# Design review: a minibinder for mitochondrial glutaredoxin-related protein 5

The starting design is a 65-residue, three-helix minibinder that lays its first and third helices against mitochondrial glutaredoxin-related protein 5. All structures and binding effects described here are computed, not measured.

Target sequence: MSRVFLTTARFLRTQGARSAFLRALSSEAADTGSREHIDGLVKKDKVVVFMKGVPQQPMCGFSNAVVQILRMHGVDNYSSYNVLEDENLRQGIKDYSSWPTIPQVFLSGEFVGGCDILLQMHQNGDLVEELQKVGIRSALLDKQPDTDKDKQ

Starting design: SSEPEQTARIAYNMYIGFIKEFPDDKKFLAKAKKEYDKFINSKGYSEKPLKNFLTLMKKKDEEND

On binder helix 1, I10 sits among target A65, I69, M72 and L119, while M14 and F18 cover target G61 and F62. Helix 3 also meets target F62, and its K58 and D61 form salt bridges with target D116 and K52, respectively. The binder's terminal D65 pairs with target R90 and K94. Each design is compared with its parent, the best design up to that point.

## Design 1: F18W and K58H

F18W in helix 1 and K58H in helix 3 together give a poorer predicted binder. Tryptophan still lies against target G61 and F62. Histidine keeps contact with target F62 but trades the salt bridge to D116 for packing and a hydrogen bond, and binder D61 leaves F62. Either the lost charge pair or the larger ring could be responsible. The starting design remains the parent.

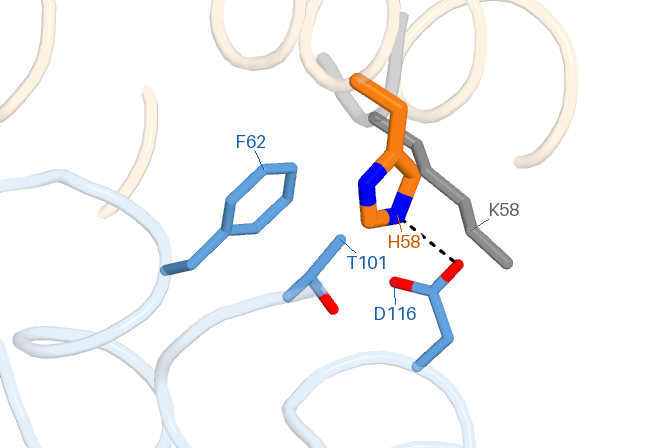
K58H beside target F62, T101 and D116, with the old side chain in gray, the new one in orange and target residues in blue. Here and below, any dashes link polar atoms that lie close in one sampled model; a bond that most other predictions lack is treated as absent in the text.

## Design 2: E3I and Q6M

The pair E3I and Q6M, early in helix 1, is predicted to be advantageous. Isoleucine rests against target Q123, as glutamate does in the parent. Methionine keeps target M72, replaces the hydrogen bond to H122 with packing and reaches L140, while binder T7 loses its hydrogen bond to target Q123. Nonpolar side chains may suit this partly hydrophobic edge, though neither change is tested alone. Both carry forward.

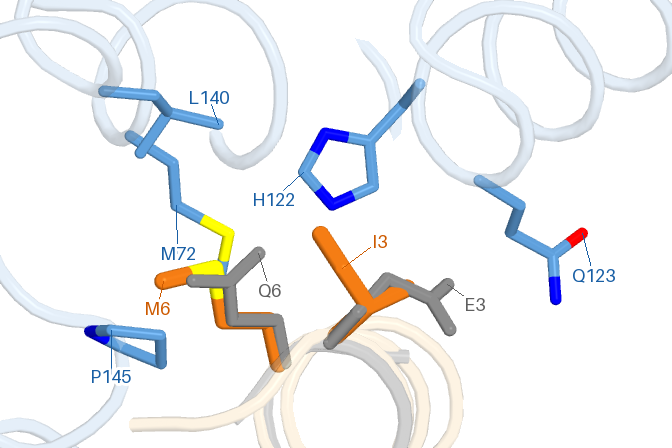
Q6M and E3I with target M72, H122, Q123 and L140.

## Design 3: R9K

R9K in helix 1 is predicted to be tolerated, with no clear gain or loss. Both side chains lean on target M72, and lysine preserves the positive charge and aliphatic stem, which probably explains the tie. The parent keeps arginine.

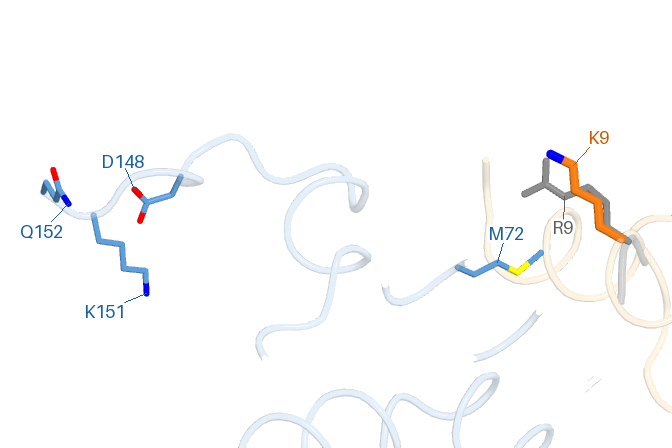
R9K with target M72, D148, K151 and Q152.

## Design 4: R9P and D65Y

Combining R9P with D65Y at the binder's C-terminus is predicted to be damaging. Proline still meets target M72, but binder M6 loses M72 and L140 as M6 and T7 gain contacts with target Q123. Tyrosine only grazes target T101, giving up the parent's salt bridges to K52, R90 and K94. Proline may distort helix 1, and the basic patch loses an acidic partner; either could matter. Neither change is kept.

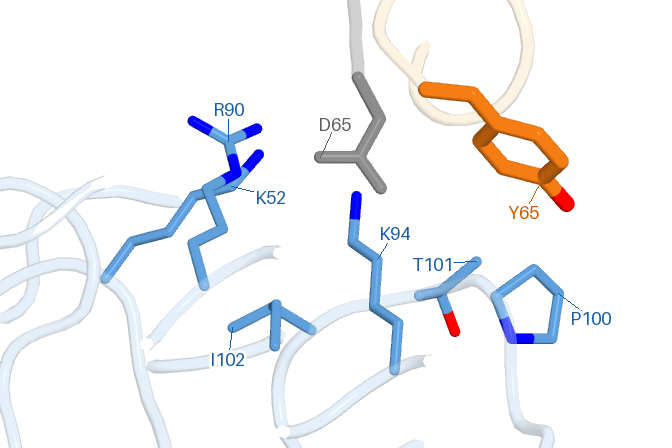
D65Y with target K52, R90, K94 and T101.

## Design 5: I10G and F18W

With I10G and F18W in helix 1, the design is a far poorer predicted binder. It cannot be placed reliably on the target, so its contacts are unknown. Glycine removes the side chain that sits among target A65, I69, M72 and L119 and tends to loosen helices, but the larger ring at binder position 18 may also contribute. The parent stands.

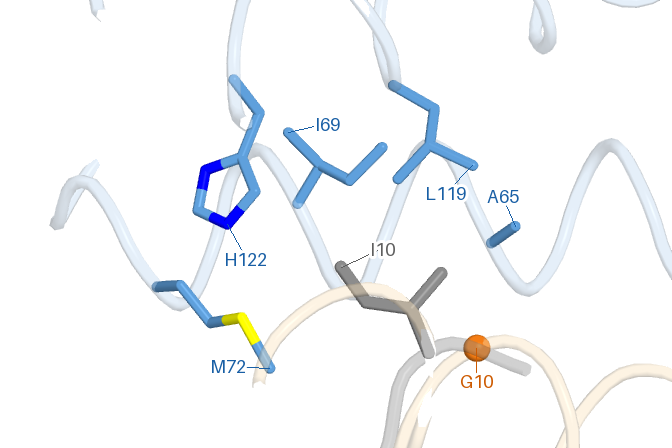
I10G laid onto the parent's pose, with target A65, I69, M72 and L119.

## Design 6: M14R

M14R, midway along helix 1, is predicted to be severely damaging. The parent's methionine lies over target G61, F62 and A65, whereas the variant finds no dependable binding position. Burying a charged, larger side chain against this nonpolar surface is a likely cost. Methionine stays.

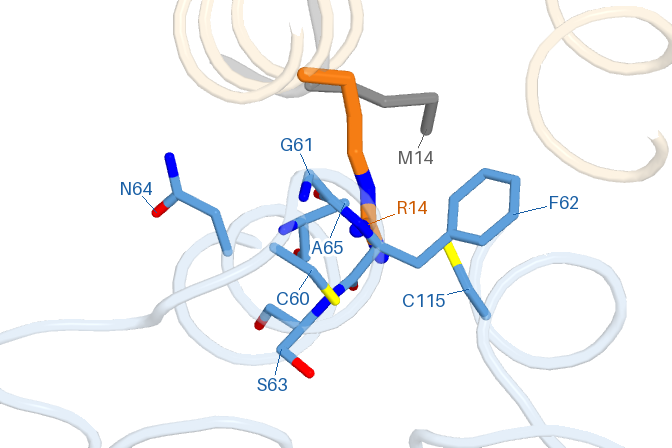
M14R overlaid on the parent's pose, with target G61, F62 and A65.

## Design 7: R9K and L50F

Predicted binding is essentially unchanged when R9K is paired with L50F in helix 3. Lysine again holds the contact with target M72. Where leucine just brushes target Q123, phenylalanine reaches L119, but binder L54 loses that same residue, so one contact may simply replace another. Binder T7 regains its hydrogen bond to target Q123 and binder K58 adds packing against target D116, without evident benefit. Neither change carries forward.

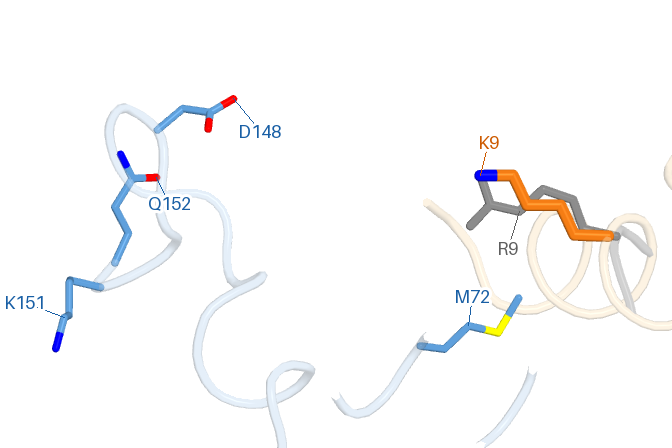
R9K in this design, with target M72, D148, K151 and Q152.

## Design 8: M6L and F18V

A poorer predicted binder results from M6L with F18V. Leucine retains target M72 and H122 and exchanges L140 for I69. Valine, much shorter than phenylalanine, no longer reaches target G61 or F62. Despite new contacts from binder I3, T7 and L50, binder R9 and I10 lose target M72, and binder N13 loses its backbone hydrogen bond to target N64. This suggests that helix 1 shifts, though either change could cause that. Both are dropped.

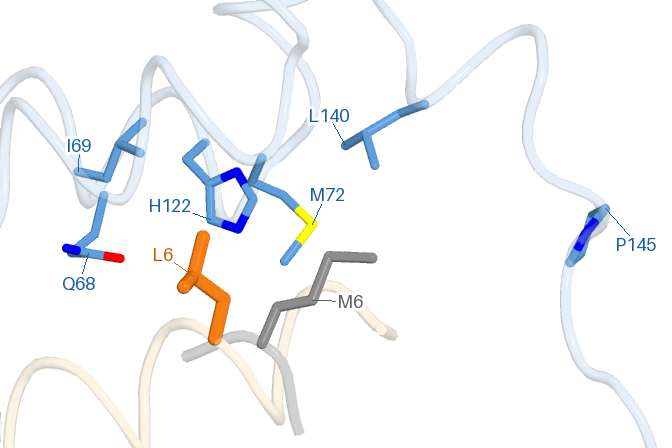
M6L with target I69, M72, H122 and L140.

## Design 9: S1R and I10L

S1R at the N-terminus and I10L in helix 1 make a much poorer predicted binder. Serine only skims target D146, and arginine has no lasting contact. Leucine keeps target I69 and M72 and gains Q68, but gives up A65 and L119. Binder R9 and N13 also lose target M72 and Q68, respectively. Leucine's different branching may fit the hydrophobic patch less well, although an effect of S1R cannot be excluded. The parent is retained.

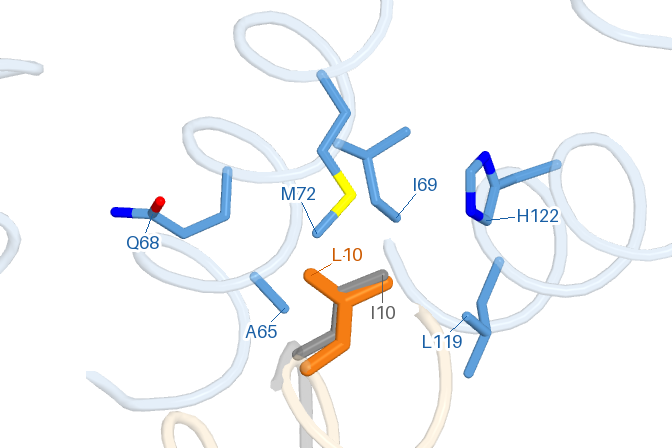
I10L with target A65, Q68, I69, M72 and L119.

## Design 10: F18H

On its own, F18H is predicted to be strongly damaging. Histidine still touches target G61 and F62, while binder M14 loses target A65. A smaller, polar ring is presumably a poor substitute for phenylalanine on this nonpolar surface. The change is not kept.

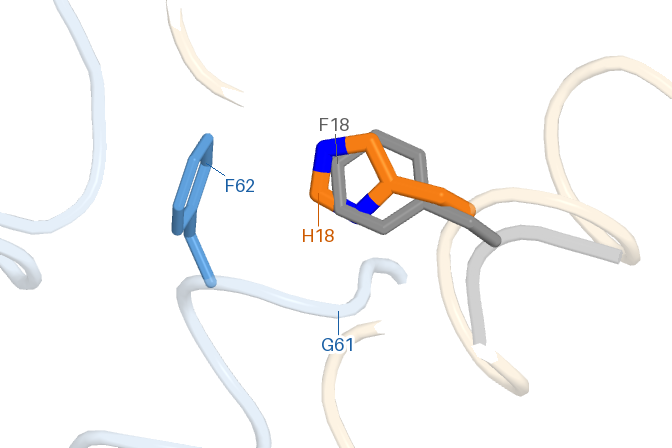
F18H with target G61 and F62.

## Design 11: Y12R

Y12R in helix 1 yields a far poorer predicted binder. Neither residue has a sustained contact with the target, so the interface does not explain the result. Tyrosine may instead support the binder's own fold, and it stays in the parent.

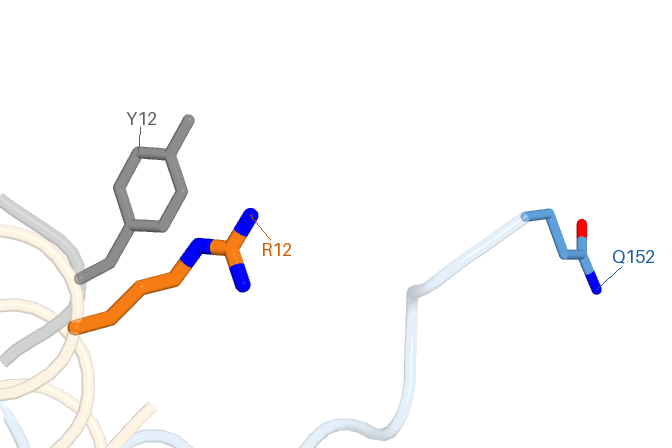
Y12R with target Q152.

## Design 12: Y12F

Y12F, which removes the tyrosine hydroxyl, is predicted to be damaging. Binder position 12 still makes no consistent target contact, but binder M14 loses target A65 and binder T7 gains packing against target Q123. The loss is milder than with arginine, suggesting that both ring and hydroxyl help indirectly. Tyrosine is retained.

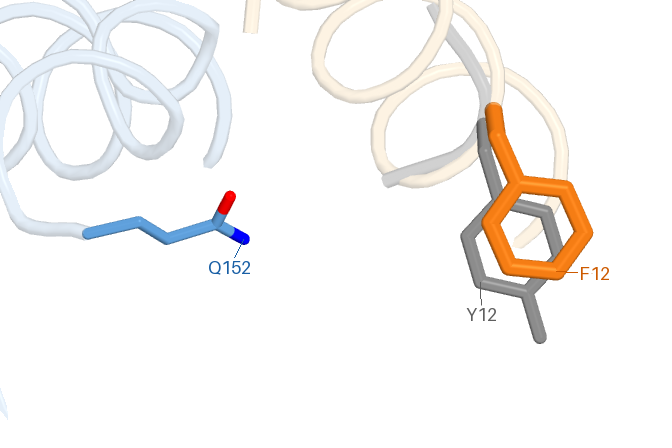
Y12F with target Q152.

## Design 13: M14Y

The M14Y design is a much poorer predicted binder. No reliable placement emerges to compare with methionine's contacts at target G61, F62 and A65. Since arginine fares similarly, the site may have little room for a bulkier side chain with a polar tip. The parent stands.

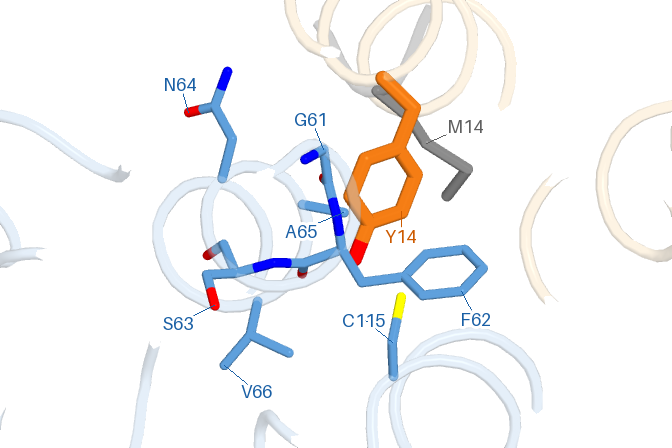
M14Y superimposed on the parent's pose, with target G61, F62, A65 and C115.

## Design 14: N13Y

N13Y in helix 1 is predicted to be advantageous. Like asparagine, tyrosine makes a backbone hydrogen bond with target N64 and rests against Q68, so no new partner accounts for the gain. The ring may cover target Q68 more fully, or tyrosine may suit the helix better. This design becomes the parent.

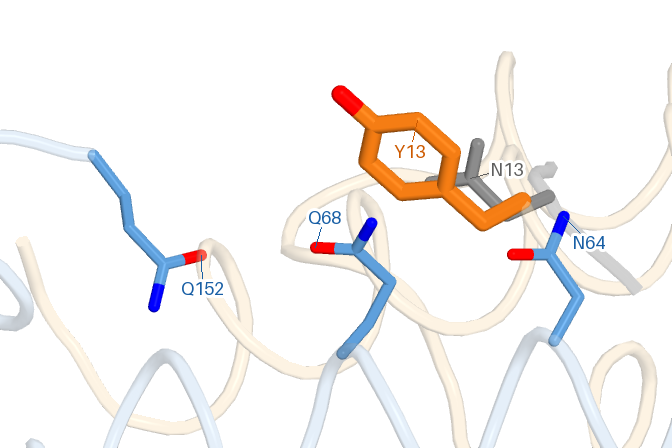
N13Y with target N64, Q68 and Q152.

## Design 15: M6Q and F39Y

M6Q, which restores the starting residue, and F39Y in helix 2 produce a better predicted binder. Glutamine gives up target L140 but keeps M72 and H122 and recovers the hydrogen bond to H122. Binder T7 again hydrogen-bonds to target Q123. Binder position 39 has no stable target contact with either ring. The restored hydrogen bonds are a plausible source of the gain, but F39Y could act through the fold. Both changes carry forward.

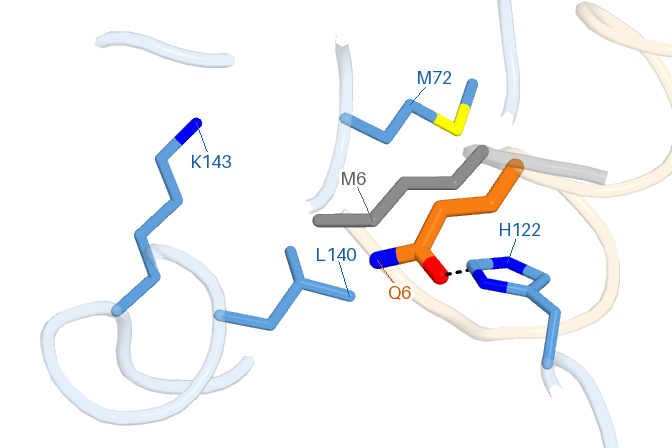
M6Q with target M72, H122, L140 and K143.

## Design 16: F18W

Made alone, F18W is predicted to be severely damaging. Tryptophan meets target G61 and F62 just as phenylalanine does, and binder I10 loses a contact with target H122. These contacts scarcely explain so large a drop, but the larger ring may disturb how helix 1 sits. Alongside the histidine and valine designs, this suggests a need for phenylalanine's particular size and nonpolar character. The change is dropped.

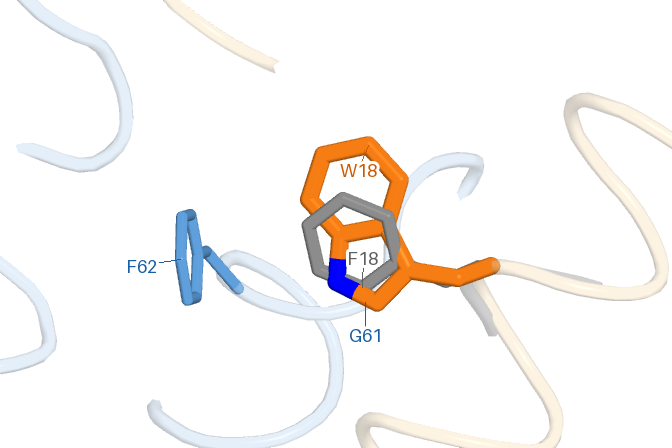
F18W with target G61 and F62.

## The resulting design: E3I, N13Y and F39Y

Design 15 is the best overall and a far better predicted binder than the start, with a confidently modelled interface. It carries E3I, N13Y and F39Y, with position 6 back at glutamine.

Final sequence: SSIPEQTARIAYYMYIGFIKEFPDDKKFLAKAKKEYDKYINSKGYSEKPLKNFLTLMKKKDEEND

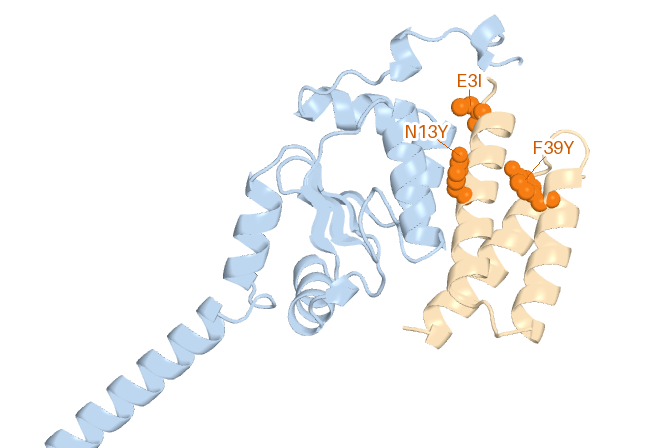
The whole final complex, with the target in pale blue, the binder in pale orange and the side chains that differ from the start as orange spheres.

## What this target wants from a binder

The predictions favor a helix with a closely fitted hydrophobic face: isoleucine at binder position 10 among target A65, I69, M72, L119 and H122, methionine at 14 against target F62 and A65, and phenylalanine at 18 over target G61 and F62.

Around that core, they favor tyrosine at binder position 13, beside target Q68, and at 12, despite its lack of a steady target partner. Binder position 9 accepts arginine or lysine. Binder I3, Q6 and Y39 belong to the best design, but their support comes only from paired changes. The salt bridges from binder K58 to target D116 and from binder D65 to target R90 and K94 look worth preserving, with the same caveat.

The predictions argue most clearly against bulky, polar-tipped residues at binder position 14, a larger or more polar ring at 18, and replacing the tyrosine at 12. Paired changes also caution against glycine or leucine at 10, valine at 18 and proline at 9.